Interviewer: What is the target?

Designer: It is a two component regulator three Y domain-containing protein, or possibly one domain of it.

Interviewer: And the site?

Designer: A surface of strands and adjoining loops, with both hydrophobic and polar side chains.

Interviewer: The target sequence is: MTNEVNWEAAYNDLKSQITFMMEDTRQLLVDNPVKLKINKIVVDKDETFSSLIVDASGDTMMYACYLYHQRSKKELVKTKYQYSNTFVFQLPKGKYFARLFVKNRMTGQKEIDTISFTV

The starting binder, a nanobody numbered sequentially along its chain, is: QVQLQESGGGLVQPGGSLRLSCAASGFTFDNVALGWFRQAPGKEREFVAASYSGADLTNYADSVKGRFTISTDNAKNTVYLQMNSLNSGDTAVYYCAAYRARLRRSGTVSRSWYWGQGTQVTVSS

The predicted pose of the binder on its target:
Amino acid sequence: MTNEVNWEAAYNDLKSQITFMMEDTRQLLVDNPVKLKINKIVVDKDETFSSLIVDASGDTMMYACYLYHQRSKKELVKTKYQYSNTFVFQLPKGKYFARLFVKNRMTGQKEIDTISFTV
Amino acid sequence: QVQLQESGGGLVQPGGSLRLSCAASGFTFDNVALGWFRQAPGKEREFVAASYSGADLTNYADSVKGRFTISTDNAKNTVYLQMNSLNSGDTAVYYCAAYRARLRRSGTVSRSWYWGQGTQVTVSS
């Protein structure tokens, strides 16, 4: 007859503890974010394709690439932000530079780096 | 398992048109290049056209510029090749291809090619 365990109260207490832990974790991330950093940009060339690969450190990262002819500075492409750190192009022989962007989707922090390469 | 399936090949008269399709499955679209290659009898496989994920950049072999158009439907993981003003030099088996490069934690780049079975295009008067 008597139920000595109040499951609604226990559930609500657990839910509050989880909520508190989540908020505490969020505050720690805000106060001590994983530093967004581009460690290097790798240019990989195949017989047909050139690949630009961004090696970055950070949380919830998204990537974009702007590609240009080096001499004329003619814009060839501006990509949308994507989750993949890899951009694959078929490019004629020539000299290029690229601007690589990484952003934290949650905080909006951005880092940018540039690389010149020959195909 | 990655699979590429071409369709739309056939026999066509000079000056005619065909549209090739390639349905891709078994991978996400965001780090691959998709394109078309062709191989005529007795010749090496040659690049025809490629399109790039997330960009309005397309590239064509000089022999097909102005006549062929590549397009993609990213929601369907499908790439198309519209071929207009066909001539006898366009007779070949056409292959859909996907290319992926990935930087491994070791610092080595892993490269993968995926190929369809091909579809025959014959331009004959």

Where do the outcomes come from?

Designer: Every structure and effect is computed, by comparing predicted interfaces, and none is measured. Each trial edits the best design so far, the parent.

Interviewer: The first trial makes Y99D and R102K in the binder's CDR3. What happens?

Designer: Y99 rests against target D46, F49 and V88, while R102 grazes I53. The pair is predicted to be severely damaging, and no reliable binding position emerges. Trading an aromatic ring for a negative charge near D46 is the likelier cause, though the edits aren't separated.

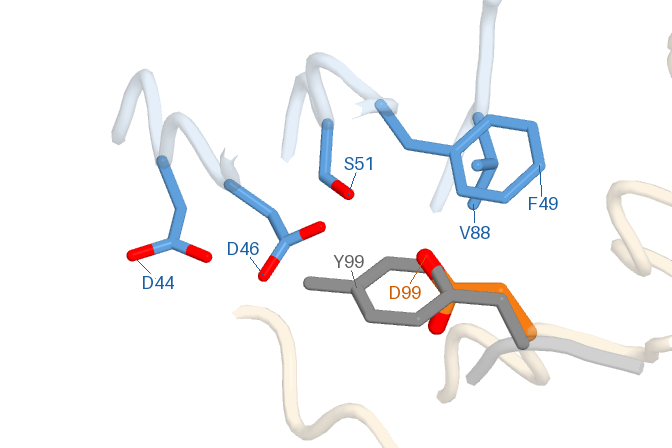
Binder Y99D overlaid on the parent's pose near target D46, F49 and V88, with the old side chain gray, the new one orange and target residues blue. Each close-up shows one of several predicted models, with close polar atoms joined by dashes; the text counts only contacts that most of the models share.

Interviewer: What about N31W with R111T?

Designer: N31, in CDR1, brushes target S84 and T86, and R111, in CDR3, forms a salt bridge with D44. The variant comes out far behind in the prediction, without a dependable pose. Threonine cannot supply that charge pairing, and tryptophan may crowd the surface.

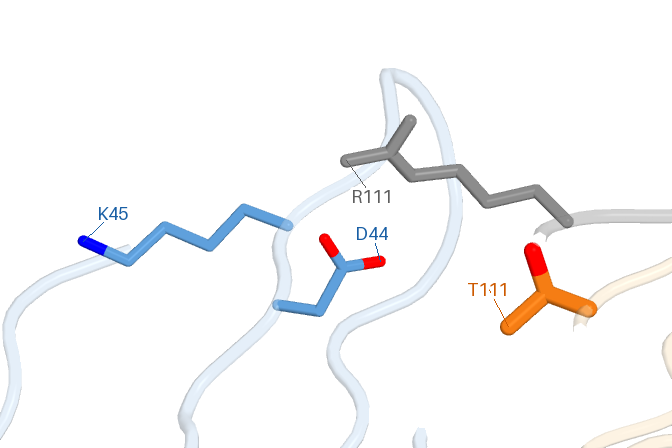
R111T overlaid on the parent's pose, by target D44 and K45.

Interviewer: And G54N with A55S, in CDR2?

Designer: G54 skims target T79 and K80, and A55 lies against T79. The modelled interface improves, so this becomes the parent. Both new residues contact T79, while N54 hydrogen-bonds to Q82 and, backbone to backbone, to K80. Binder A101 also gains a backbone hydrogen bond to target T86. Small polar side chains seem to suit this polar loop.

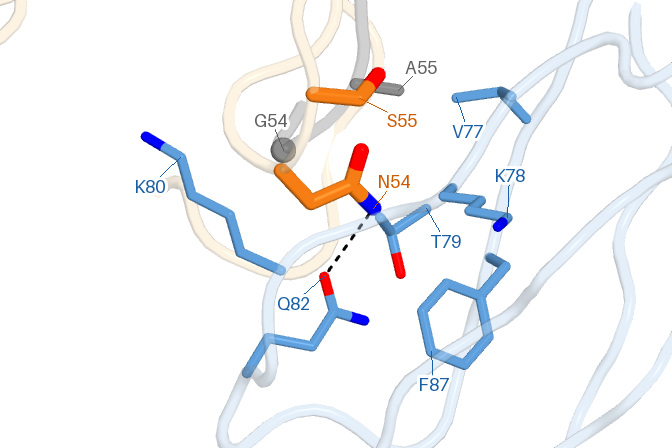
G54N and A55S beside target T79, K80 and Q82.

Interviewer: How do V109K and W113Y fare in CDR3?

Designer: V109 sits against target D44 and I53, and W113 covers T48 and F49. The edits are predicted to diminish binding sharply. K109 hydrogen-bonds to the V43 backbone and Y113 to D46, but they leave I53 and T48, and CDR2 loses packing on F49 and T79. The new bonds apparently don't repay the lost fit.

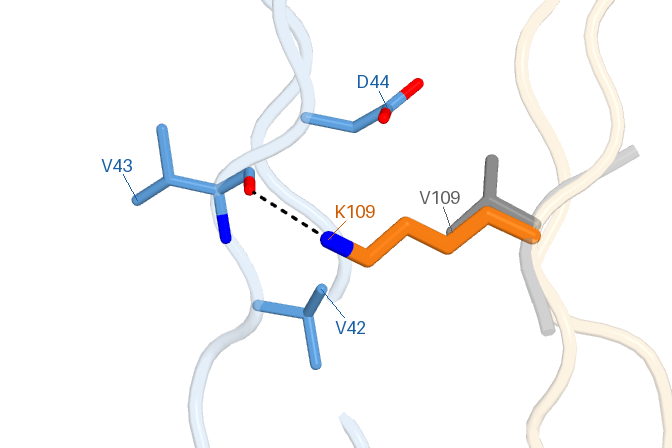
V109K near target V42, V43 and D44, with the parent overlaid on the new pose.

Interviewer: What do Y52F and N54Q do in CDR2?

Designer: Y52 contacts target V88 and F89 and hydrogen-bonds to the Q90 backbone; N54 has its links to T79, K80 and Q82. The modelled interface deteriorates badly. F52, lacking the hydroxyl, loses its bond and touches F87 and V88, while Q54 only grazes Q82. Glutamine may be too long here, but either loss could matter.

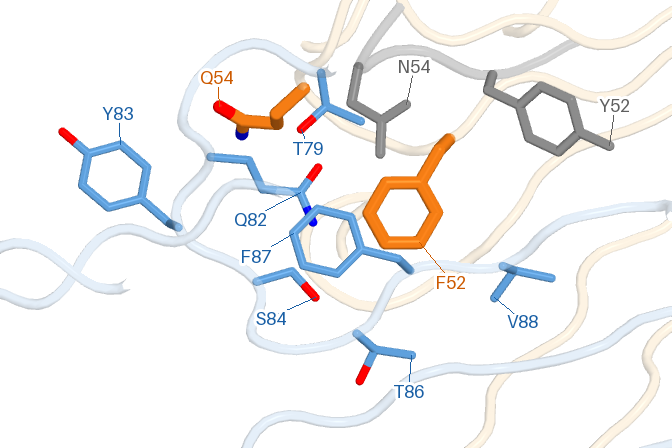
Y52F and N54Q with target T79, Q82, F87 and V88.

Interviewer: And Y52F with W113T?

Designer: Y52 has those same contacts, and W113 covers target T48 and F49. This lands far behind the parent in the prediction. F52 keeps its packing without the hydrogen bond, and T113 makes no lasting contact. Threonine is probably too small to replace the ring.

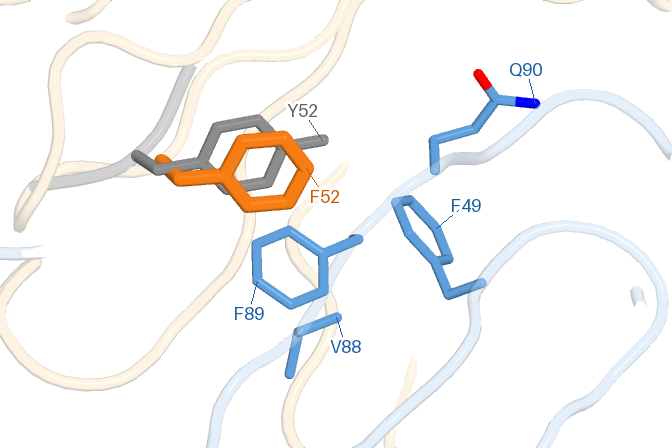
Y52F among target F49, V88, F89 and Q90.

Interviewer: What comes of A101W and L103S in CDR3?

Designer: A101 has its backbone bond to target T86, and L103 nestles against V42, I53 and D55. The predicted damage is large, and the model finds no convincing pose. Tryptophan may obstruct the close backbone approach, while serine would give up hydrophobic cover.

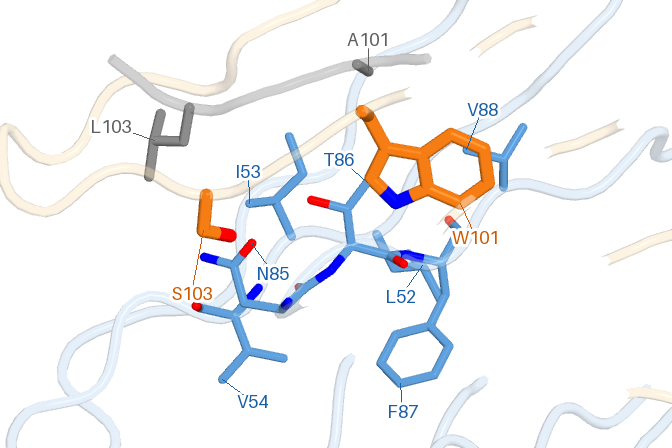
A101W and L103S overlaid on the parent's pose, near target I53, T86 and V88.

Interviewer: What about N31G alone?

Designer: N31 now just brushes target S84. The edit is predicted to be advantageous and is carried forward. G31 lightly touches Q82, S84, T86 and V88, and its binder neighbor D30 gains hydrogen bonds to the backbone of target Y83 and S84. Some packing on T48 and T79 goes, but dropping the side chain plausibly lets CDR1 settle closer.

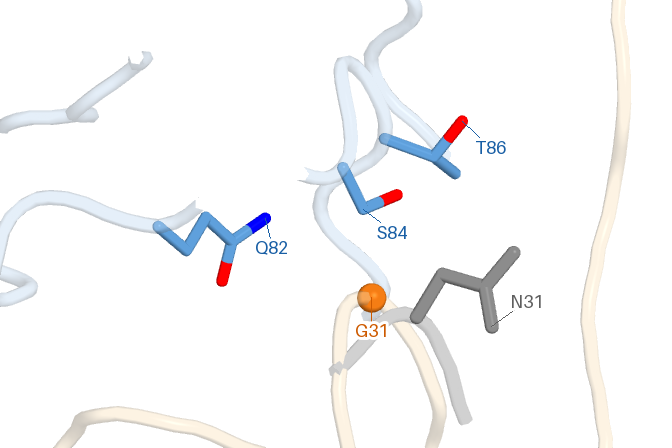
N31G facing target Q82, S84 and T86.

Interviewer: How about N59F with R111H?

Designer: N59, in CDR2, leans on target Q90, and R111 pairs with D44. The prediction puts this far behind. F59 still touches Q90, but binder Y52 loses packing on F49 and Q90. H111 hydrogen-bonds to D44 without a salt bridge, so a shorter, mostly neutral side chain looks like a poor substitute.

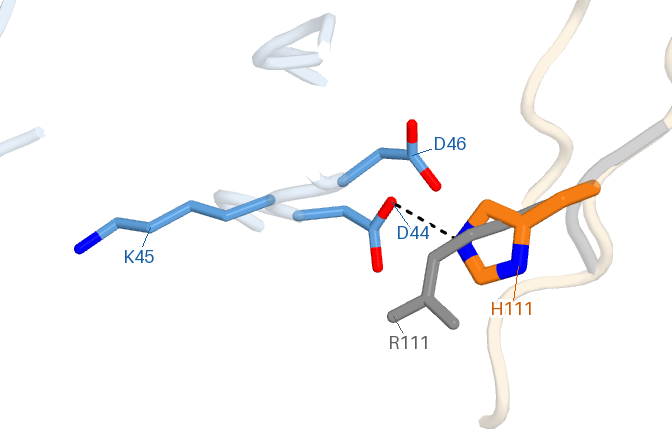
R111H beside target D44, K45 and D46.

Interviewer: And S55M with W113T?

Designer: S55 touches target T79, and W113 lies over T48 and F49. Predicted binding is greatly diminished. M55 extends to V77 and F89, but T113 again has no stable contact, and binder Y99 leaves D46. The recurrence casts suspicion on W113T, though it is never tried alone.

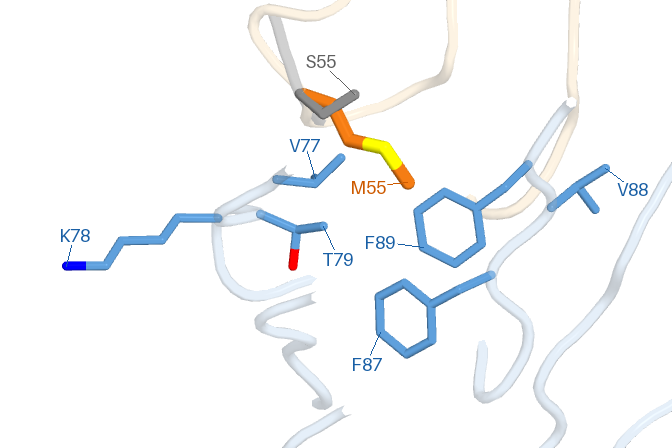
S55M with target V77, T79 and F89.

Interviewer: What happens with A33V and S55G?

Designer: A33, in CDR1, fits against target F49 and V88, and S55 against T79. The modelled interface deteriorates. V33 keeps the same partners, G55 loses contact, and the binder's backbone bonds to K80 and Q90 disappear, although other hydrogen bonds form. Extra bulk at 33 or flexibility at 55 could be shifting CDR2.

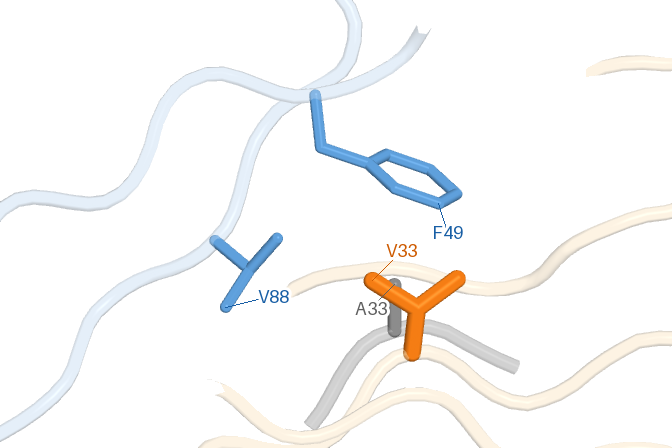
A33V against target F49 and V88.

Interviewer: And N59T with S106D?

Designer: N59 rests on target Q90, while S106, in CDR3, has no regular partner. The pair is predicted to boost binding and joins the parent. T59 hydrogen-bonds to Q90, and the binder's framework F37 and F47 regain T48, although W113 leaves it. The new bond may help. D106 also stays clear of the target, so contacts don't explain any share it has.

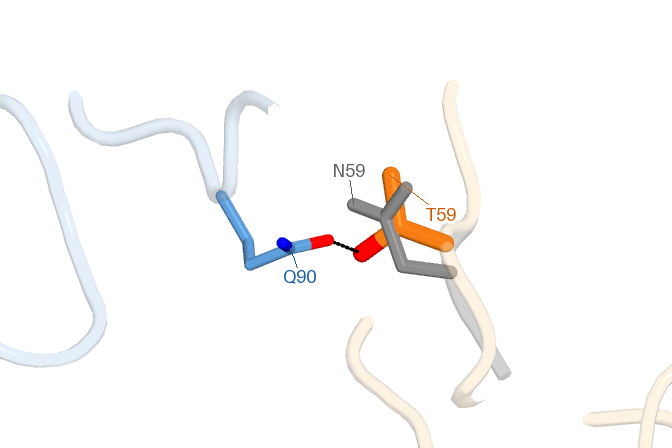
N59T next to target Q90.

Interviewer: What about G31N with D106G?

Designer: G31 skims target Q82, S84, T86 and V88, and D106 has no steady partner. The variant comes out behind in the prediction. N31 only brushes S84, G106 remains out of contact, and binder D30 loses its bonds to Y83 and S84. That mirrors N31G and supports the idea that glycine makes room.

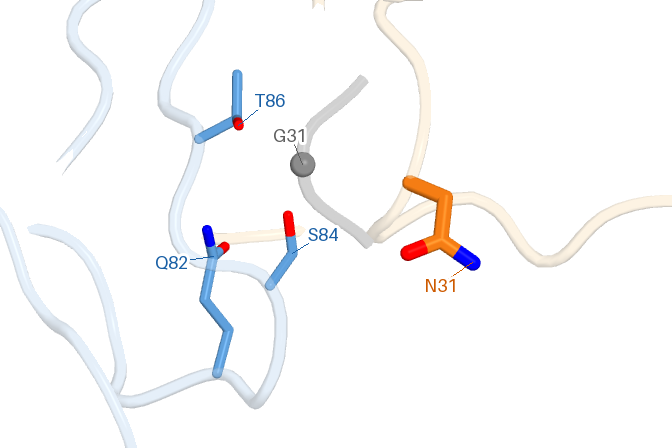
G31N near target Q82, S84 and T86.

Interviewer: How does L103M do?

Designer: L103 lies against target V42, I53 and D55. Methionine is predicted to be tolerated, with essentially no change, so the parent keeps leucine. M103 retains those contacts and adds K40. Either hydrophobic side chain seems adequate.

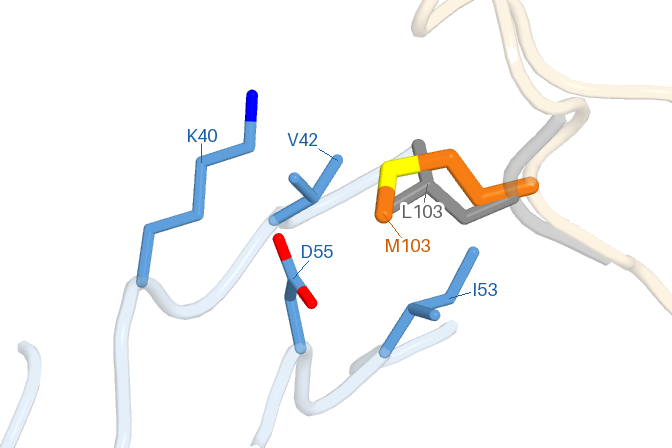
L103M with target K40, V42, I53 and D55.

Interviewer: And D30F?

Designer: D30 touches target S84 and hydrogen-bonds to the Y83 and S84 backbone. The edit is predicted to be damaging. F30 merely grazes Q82 and S84, presumably because its ring cannot replace aspartate's hydrogen bonds.

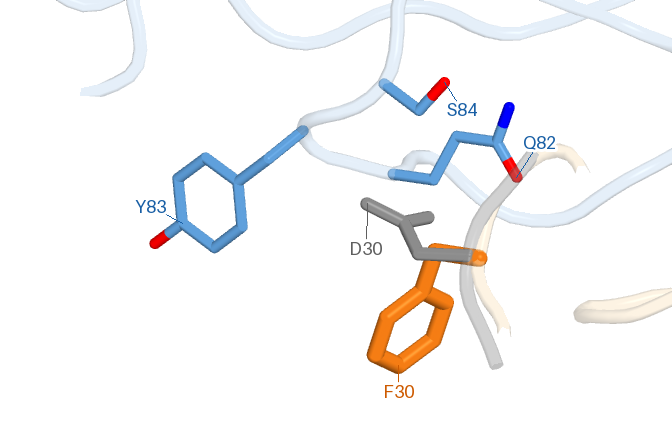
D30F by target Q82, Y83 and S84.

Interviewer: Which design is best overall?

Designer: The one carrying N31G, G54N, A55S, N59T and S106D. It comes out far ahead of the start, with a confidently predicted interface.

Its sequence is: QVQLQESGGGLVQPGGSLRLSCAASGFTFDGVALGWFRQAPGKEREFVAASYSNSDLTTYADSVKGRFTISTDNAKNTVYLQMNSLNSGDTAVYYCAAYRARLRRDGTVSRSWYWGQGTQVTVSS

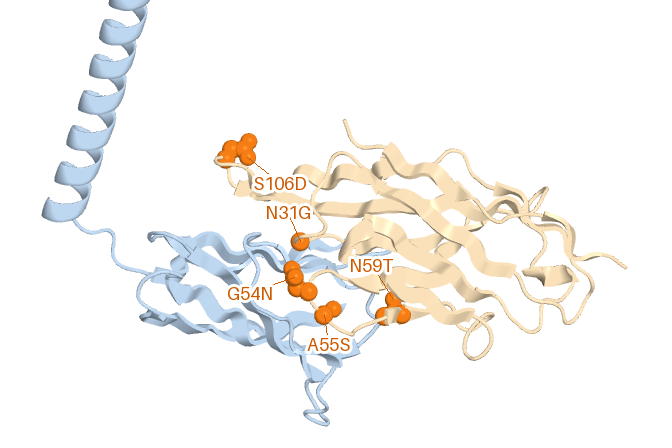
The final complex, target pale blue and binder pale orange, with side chains that differ from the start as orange spheres.

Interviewer: What does this target want from a binder?

Designer: The predictions favor aromatic cover around target F49 and V88, supplied by binder Y52, Y99 and W113 alongside a small A33. They favor leucine or methionine at binder 103 over target V42 and I53, and R111 opposite target D44. At the polar edges, they favor short hydrogen-bonding residues: binder D30 for the target's Y83 and S84 backbone, with G31 beside it, N54 for K80 and Q82, and T59 for Q90.

They disfavor variants that shrink the aromatics, remove the Y52 hydroxyl, break the salt bridge or add bulk at binder 30, 31 or 101, though most of that evidence comes from paired edits.